# Changing a minibinder against a Nudix hydrolase domain

One glutamate in a loop of the target, a Nudix hydrolase domain-containing protein from Actinomycetes, lay against a row of basic side chains on the starting 72-residue minibinder. Nothing here was measured: every structure, contact and outcome is a prediction.

Target sequence: MARDDFCSNCGTAYADTSTYPRECSNCGHMVWANPVPVVVLLVPVKDGARTGLLTVRRAIPPVGQLAFVSGFMERGESWQQGAARELEEEAGVSVNPDDLRPLHFVSTPDGATVLLFATAPAINAEDMPPFVPNEEASERRVIFECEPLAFPLHNEIASKYFSTEQ

Starting binder: GYLSYLYGKAQRAPLEDFAEVIEEFLRYVPEQDEWREIYERALAKFKASKGARKRFRRRRILKLIKRRWYGI

Predicted structure:
Amino acid sequence: MARDDFCSNCGTAYADTSTYPRECSNCGHMVWANPVPVVVLLVPVKDGARTGLLTVRRAIPPVGQLAFVSGFMERGESWQQGAARELEEEAGVSVNPDDLRPLHFVSTPDGATVLLFATAPAINAEDMPPFVPNEEASERRVIFECEPLAFPLHNEIASKYFSTEQ
Amino acid sequence: GYLSYLYGKAQRAPLEDFAEVIEEFLRYVPEQDEWREIYERALAKFKASKGARKRFRRRRILKLIKRRWYGI
Repeated sequence: MARDDFCSNCGTAYADTSTYPRECSNCGHMVWANPVPVVVLLVPVKDGARTGLLTVRRAIPPVGQLAFVSGFMERGESWQQGAARELEEEAGVSVNPDDLRPLHFVSTPDGATVLLFATAPAINAEDMPPFVPNEEASERRVIFECEPLAFPLHNEIASKYFSTEQ
Repeated sequence: GYLSYLYGKAQRAPLEDFAEVIEEFLRYVPEQDEWREIYERALAKFKASKGARKRFRRRRILKLIKRRWYGI
């Protein structure tokens, strides 16, 4: 039985499960097959005279490649809350959600996701807690110049950041 | 497909049933799939956890399934 066979608001079965959008016959709630929002977080890290960007080494495919901290926005949280949660979960770094600033919005080429790039206030490298590897990240790494990242859109944003900050 | 159905079932499952649903999900992940060990390790951590940690581990597993689905 598929999740979208029943209205997520009231539980009434849909009469037509072959298409989207679907409108509930009981409460009128609509379900759509919309692109999924994903937050991608740039965290500047100061290390003496240099400022770099926080990355993680992926423990999930593509395994071993660097990427920015990212994750899905979840129902019940703001995008800022989601970004802060992902940063702590993946990289063990805390940020006040209210200090996050939007940077850039872009669709992935296949239209399946929308990437919401945001920046955090710079943190000092010496203030970061020790990294504990997890299911998503095997290493936390600060890059001080462009290095290959797992995703083309992450590489584009990093290139713009480092060319502007120099 | 059938894996997306099982994902929805996992999202709705009470915590006491969650492991069983994920075990069913894993039966349909190919044996050679590089994600299989990732899911197995995450499930083991879920089973070993209690309280708030168990809710966190559930969310982690669901996120890992979504990451595979969207290539993120």

That glutamate, target Glu136, formed an acidic patch with target Glu86, Glu89, Glu90 and Glu135, facing the binder's fourth helix. Target Ile60, Pro61 and Phe72 offered nonpolar surface nearby. Each mutant was built on and compared with the best design so far, and its changes were carried forward only where stated.

1. With serine in place of Gly1, methionine in place of Ile22 and isoleucine in place of Arg57, binding was predicted to improve. Binder Ser1 made a backbone hydrogen bond with target Ala2, while Met22 made no steady contact. Position 57 lost its salt bridge to target Glu135, but binder Lys63 and Arg67 gained bridges to target Glu89 and Glu86, respectively. All three changes were kept, though none could be credited alone.

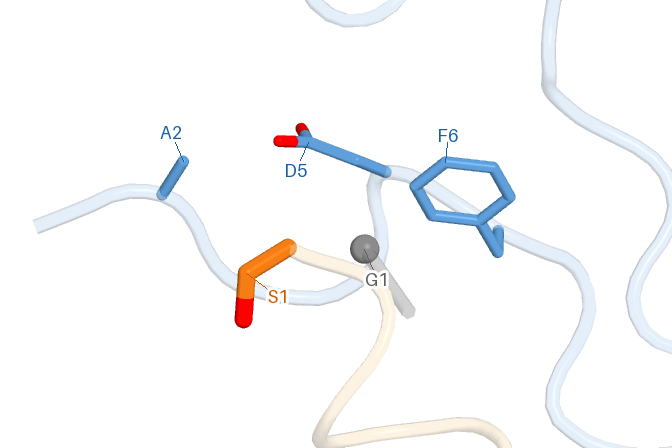
Serine (orange) in place of Gly1 (gray, old binder overlaid on the new pose), with target Ala2, Asp5 and Phe6 (blue). In every panel, a dashed line is a polar contact in that particular model; the text goes by what most predictions agree on, which may be fewer bonds.

2. Aspartate in place of Ser4, lysine in place of Arg67 and phenylalanine in place of Trp69 were likely a setback. Binder Asp4 hydrogen-bonded to the backbone of target Asp4 but brought like charges together. Lys67 lacked arginine's bridge to target Glu86, and Phe69 traded target Ala2 for Met1. Any of these could have contributed.

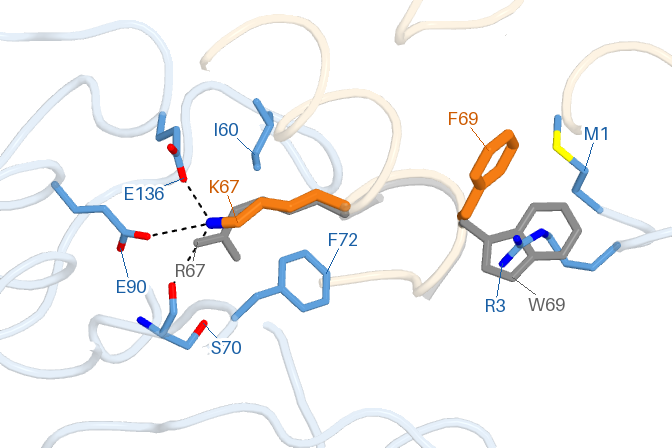
Lysine in place of Arg67 and phenylalanine in place of Trp69, with target Arg3, Glu90 and Glu136.

3. Introducing asparagine in place of Ser1, tyrosine in place of Trp35 and leucine in place of Trp69 lowered predicted affinity. Asn1 added contacts and Tyr35 still covered target Ile60 and Pro61. However, Leu69 lost target Ala2, and the binder's first helix lost contacts with target Asn9, which may have outweighed the additions.

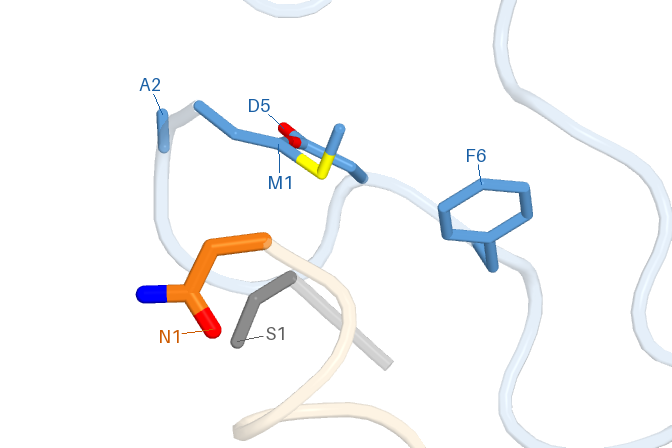
Asparagine in place of Ser1, with target Met1, Ala2 and Asp5.

4. The mutant with glutamine in place of both Tyr5 and Lys63, and leucine in place of Ile72, was predicted to bind less tightly than the best design so far. Leu72 preserved the old contacts, so suspicion fell elsewhere. Gln5 retained only Gly11 of the target loop running from Cys7, and neutral Gln63 exchanged salt bridges to the acidic patch for a hydrogen bond to target Glu74.

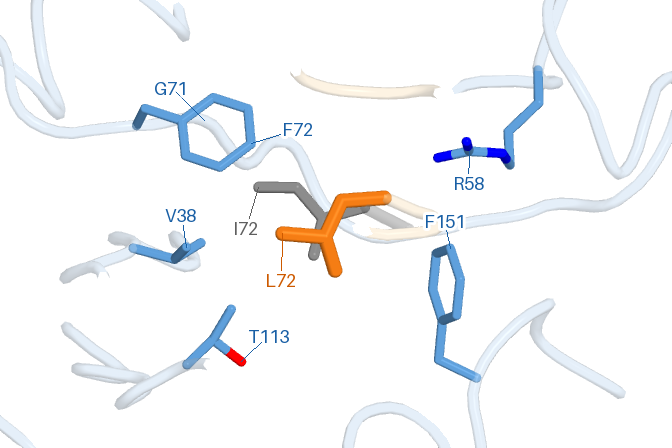
Leucine in place of Ile72, with target Val38, Arg58 and Phe72.

5. As for aspartate in place of Ser4, methionine in place of Ile57 and lysine in place of Arg67, the binder ended up with better predicted binding, and all three were kept. Binder Asp4 formed a salt bridge with target Arg3, and Met57 reached target Glu135. Lys67 lost target Glu86 but still paired with target Glu90 and Glu136, without crowding the positive target Arg58. Mutant 2 shared two of these changes, so the difference lay in gaining Met57, retaining Trp69, or both.

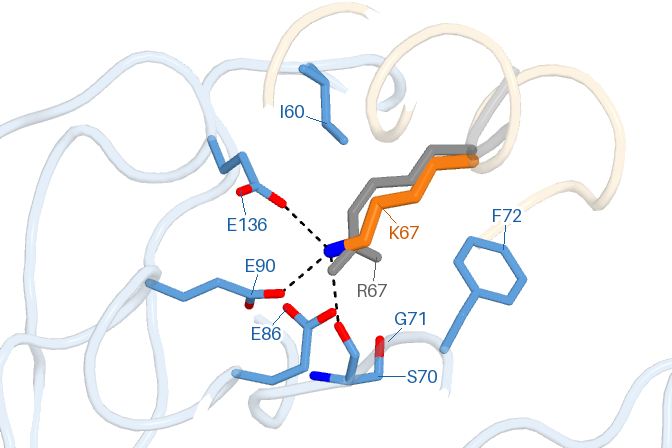
Lysine in place of Arg67, with target Ser70, Glu90 and Glu136.

6. With glutamate in place of both Arg12 and Ile72, and valine in place of Arg59, predicted binding was severely compromised. Position 12 lost its hydrogen bonds to the backbone of target Ser8 and Asn9, and position 59 its bridge to target Glu89. Glu72 set a charge against nonpolar target Val38 and Phe72, probably at a cost, since charged groups resist leaving water.

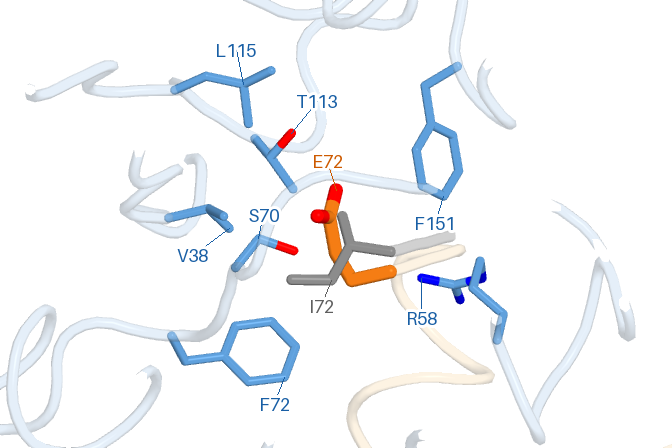
Glutamate in place of Ile72, with target Val38, Arg58 and Phe72.

7. Histidine in place of Arg59, tyrosine in place of Arg60 and phenylalanine in place of Leu64 were likely a step backward. All three rings found target surface to rest on, but the arginines' salt bridges to target Glu89, Glu135 and Glu136 vanished. Packing apparently could not replace charge pairing here.

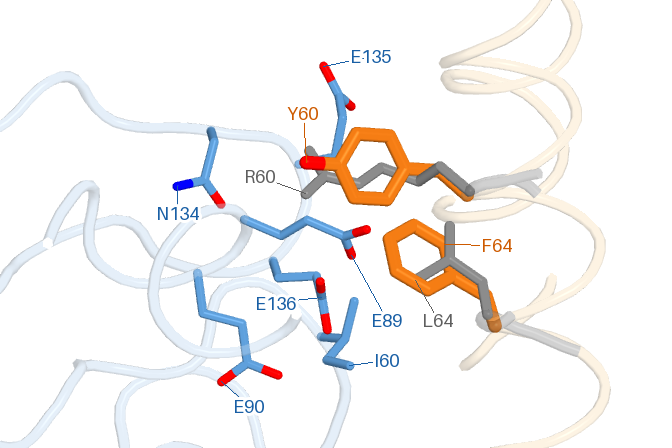
Tyrosine in place of Arg60 and phenylalanine in place of Leu64, with target Ile60, Glu135 and Glu136.

8. Putting valine in place of Ser1, serine in place of Arg12 and arginine in place of Lys67 reduced computed affinity. Val1 lost the hydrogen bond to target Ala2, and the short Ser12 no longer reached target Ser8 and Asn9. Arg67 maintained lysine's salt bridges but again approached the like charge of target Arg58.

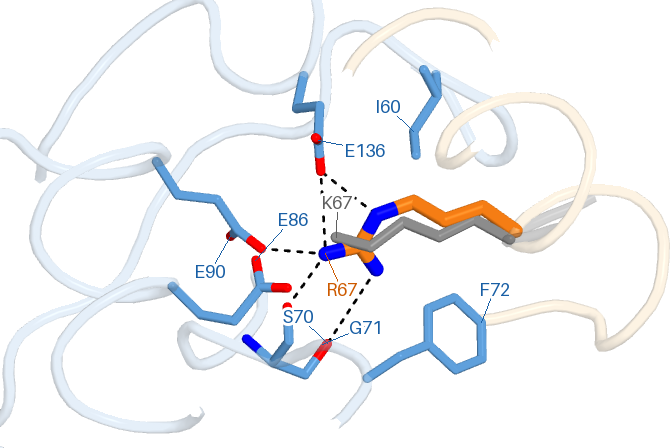
Arginine in place of Lys67, with target Ser70, Glu90 and Glu136.

9. The mutant with threonine in place of Ser1, lysine in place of Trp35 and tyrosine in place of Phe56 was expected to bind far less tightly. Thr1 lost target Met1 but held its backbone bond, and Tyr56 stayed against target Glu89. Lys35 touched target Pro61 but no longer Ile60, making the loss of the broad aromatic ring a plausible cause.

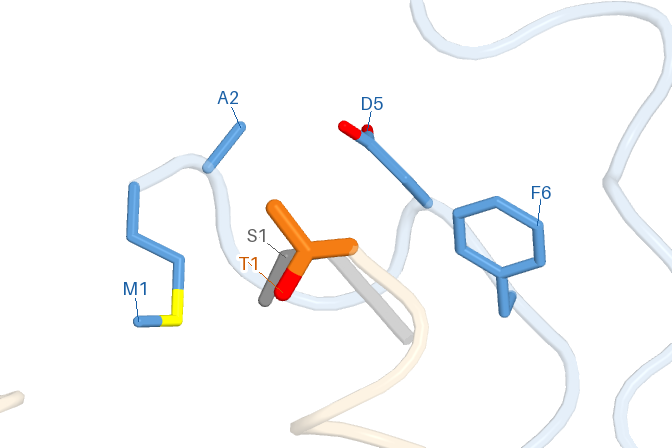
Threonine in place of Ser1, with target Met1 and Ala2.

10. As for glutamine in place of Tyr5, arginine in place of Phe56 and threonine in place of Lys67, modelled binding ended up much worse. Gln5 left the target loop from Ser8 to Gly11, and Arg56, despite its charge, lost target Glu89. Thr67, short and neutral, gave up the bridges to target Glu90 and Glu136 and the hydrogen bond to target Ser70.

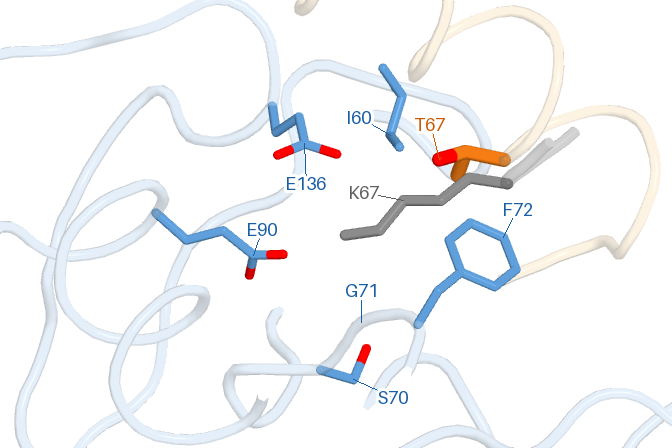
Threonine in place of Lys67, with target Ser70, Glu90 and Glu136.

11. With methionine in place of Ser1, isoleucine in place of Glu34 and tryptophan in place of Lys63, binding was predicted to suffer. Position 1 lost its backbone bond, while Ile34 remained on target Pro61. Trp63 lay against target Phe72, Met73, Glu74 and Arg85, which seemingly did not repay the loss of lysine's salt bridges.

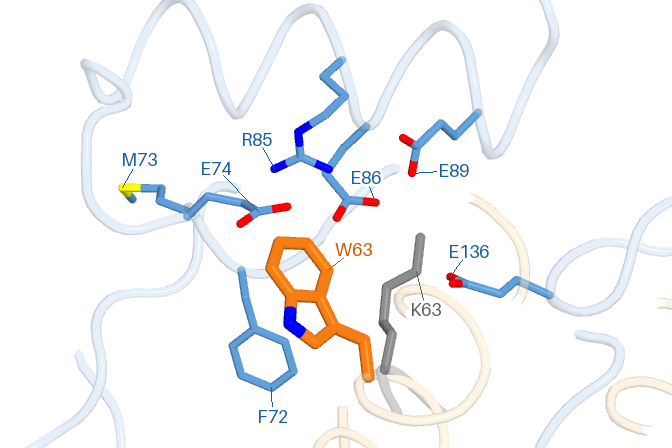
Tryptophan in place of Lys63, with target Phe72, Glu74 and Arg85.

12. Tryptophan in place of Arg60, asparagine in place of Lys66 and arginine in place of Lys67 were likely a major setback. Trp60 covered the same target residues but could not form salt bridges with them. Asn66 still touched target Phe72, and Arg67 added a bridge to target Glu86 while nearing target Arg58. Binder Tyr2 and Tyr5 also lost contacts.

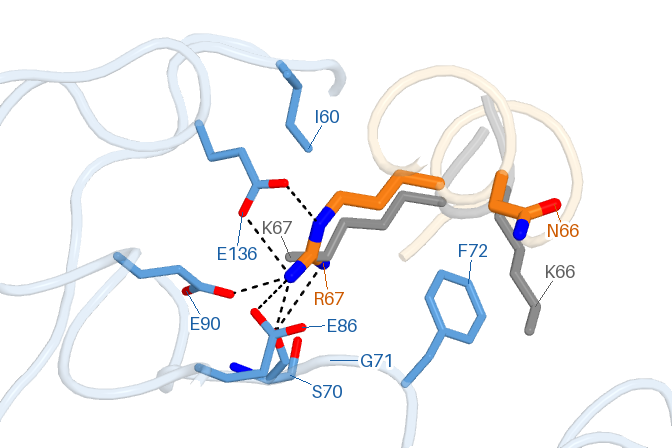
Arginine in place of Lys67 and asparagine in place of Lys66, with target Phe72, Glu86 and Glu90.

13. Introducing tyrosine in place of Trp35, phenylalanine in place of Arg68 and leucine in place of Trp69 sharply lowered predicted affinity. Tyr35 preserved tryptophan's contacts, Phe68 settled on target Met1, and Leu69 moved there from target Arg3. Binder Arg12 lost target Asn9, but the contacts did not readily explain so large a drop.

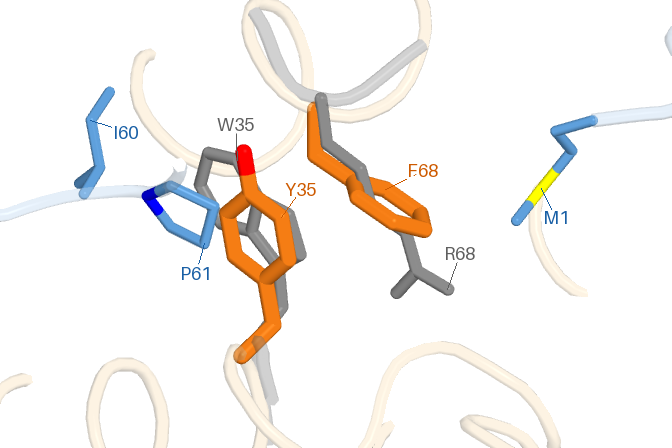
Tyrosine in place of Trp35 and phenylalanine in place of Arg68, with target Met1, Ile60 and Pro61.

14. The mutant with histidine in place of Tyr2, leucine in place of Lys45 and glutamine in place of Lys66 was predicted to bind far more weakly. His2 lost target Phe6, Leu45 touched target Glu135 without a salt bridge, and Gln66 stayed on target Phe72. Binder Tyr5 also shed most of its contacts, suggesting both a loosened first helix and weaker charge attraction.

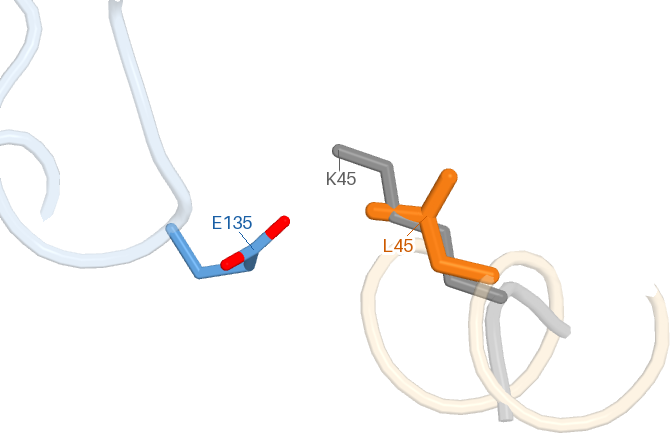
Leucine in place of Lys45, with target Glu135.

15. As for serine in place of Tyr5, isoleucine in place of Arg12 and arginine in place of Lys67, computed binding came out worse. Neither Ser5 nor Ile12 held the target loop around Asn9. Arg67, once more near target Arg58, gained a bridge to target Glu86 that apparently could not compensate.

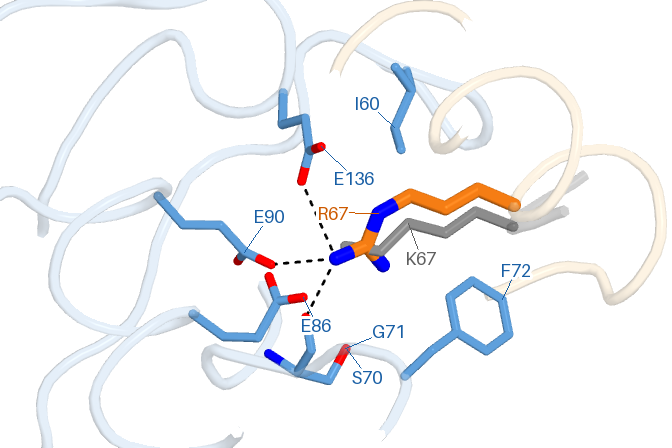
Arginine in place of Lys67, with target Glu86, Glu90 and Glu136.

16. With phenylalanine in place of Tyr2, methionine in place of Lys63 and lysine in place of Ile72, predicted binding was badly compromised. Phe2 only grazed target Phe6, Met63 forfeited the salt bridges, and Lys72 lost target Val38 and Gly71. In effect, a positive charge had moved from an acidic setting to a largely nonpolar one, probably suiting neither.

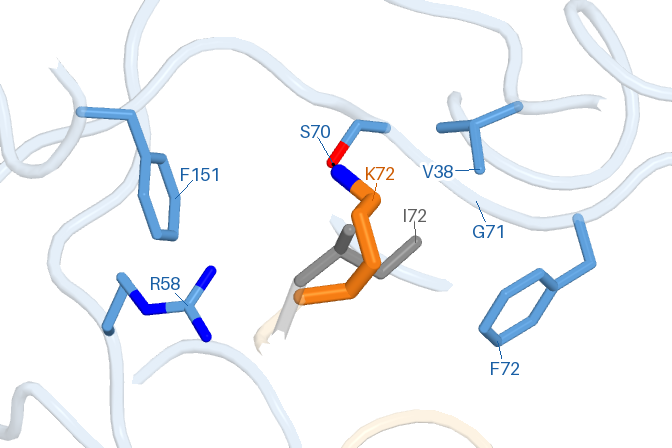
Lysine in place of Ile72, with target Val38, Arg58 and Phe72.

17. Tyrosine in place of Trp35, phenylalanine in place of Trp69 and valine in place of Ile72 were likely a wash, and were not kept. Tyr35 stayed on target Ile60 and Pro61, Phe69 on target Arg3, and Val72 on target Val38 and Phe72, though not Gly71. Smaller side chains of similar character appeared tolerable together.

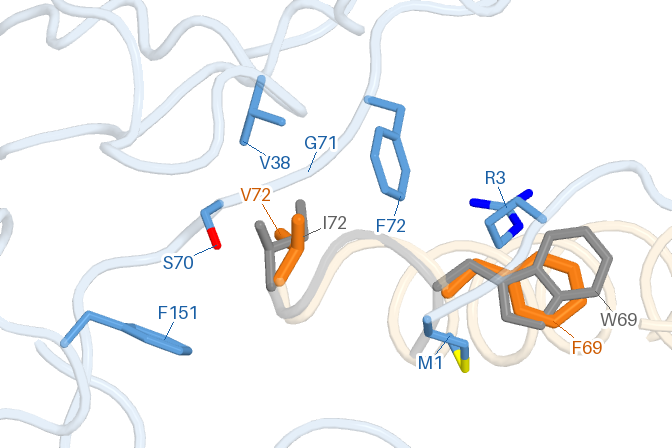
Valine in place of Ile72 and phenylalanine in place of Trp69, with target Arg3, Val38 and Phe72.

The best design overall was mutant 5, whose interface was confidently predicted. It differed from the start by carrying Ser1, Asp4, Met22, Met57 and Lys67.

Final binder: SYLDYLYGKAQRAPLEDFAEVMEEFLRYVPEQDEWREIYERALAKFKASKGARKRFMRRRILKLIKKRWYGI

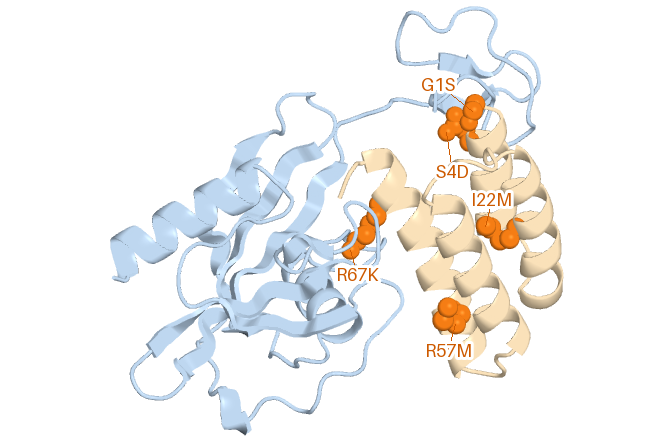
The final complex, with the target pale blue, the binder pale orange and side chains differing from the start as orange spheres.

Because changes came in groups, the lessons for single positions remained inferences. The predictions favored positive side chains at binder positions 45, 59, 60, 63 and 67, facing the target's glutamates. Around these, they favored aromatic rings at binder positions 35 and 69, a branched nonpolar residue at 72, and possibly methionine at 57. They also favored keeping binder Ser1, Tyr2, Tyr5 and Arg12 against the target's N-terminal loop. They argued against trading salt bridges for bulk, stripping contacts from the first helix, and placing a charge at binder position 35 or 72.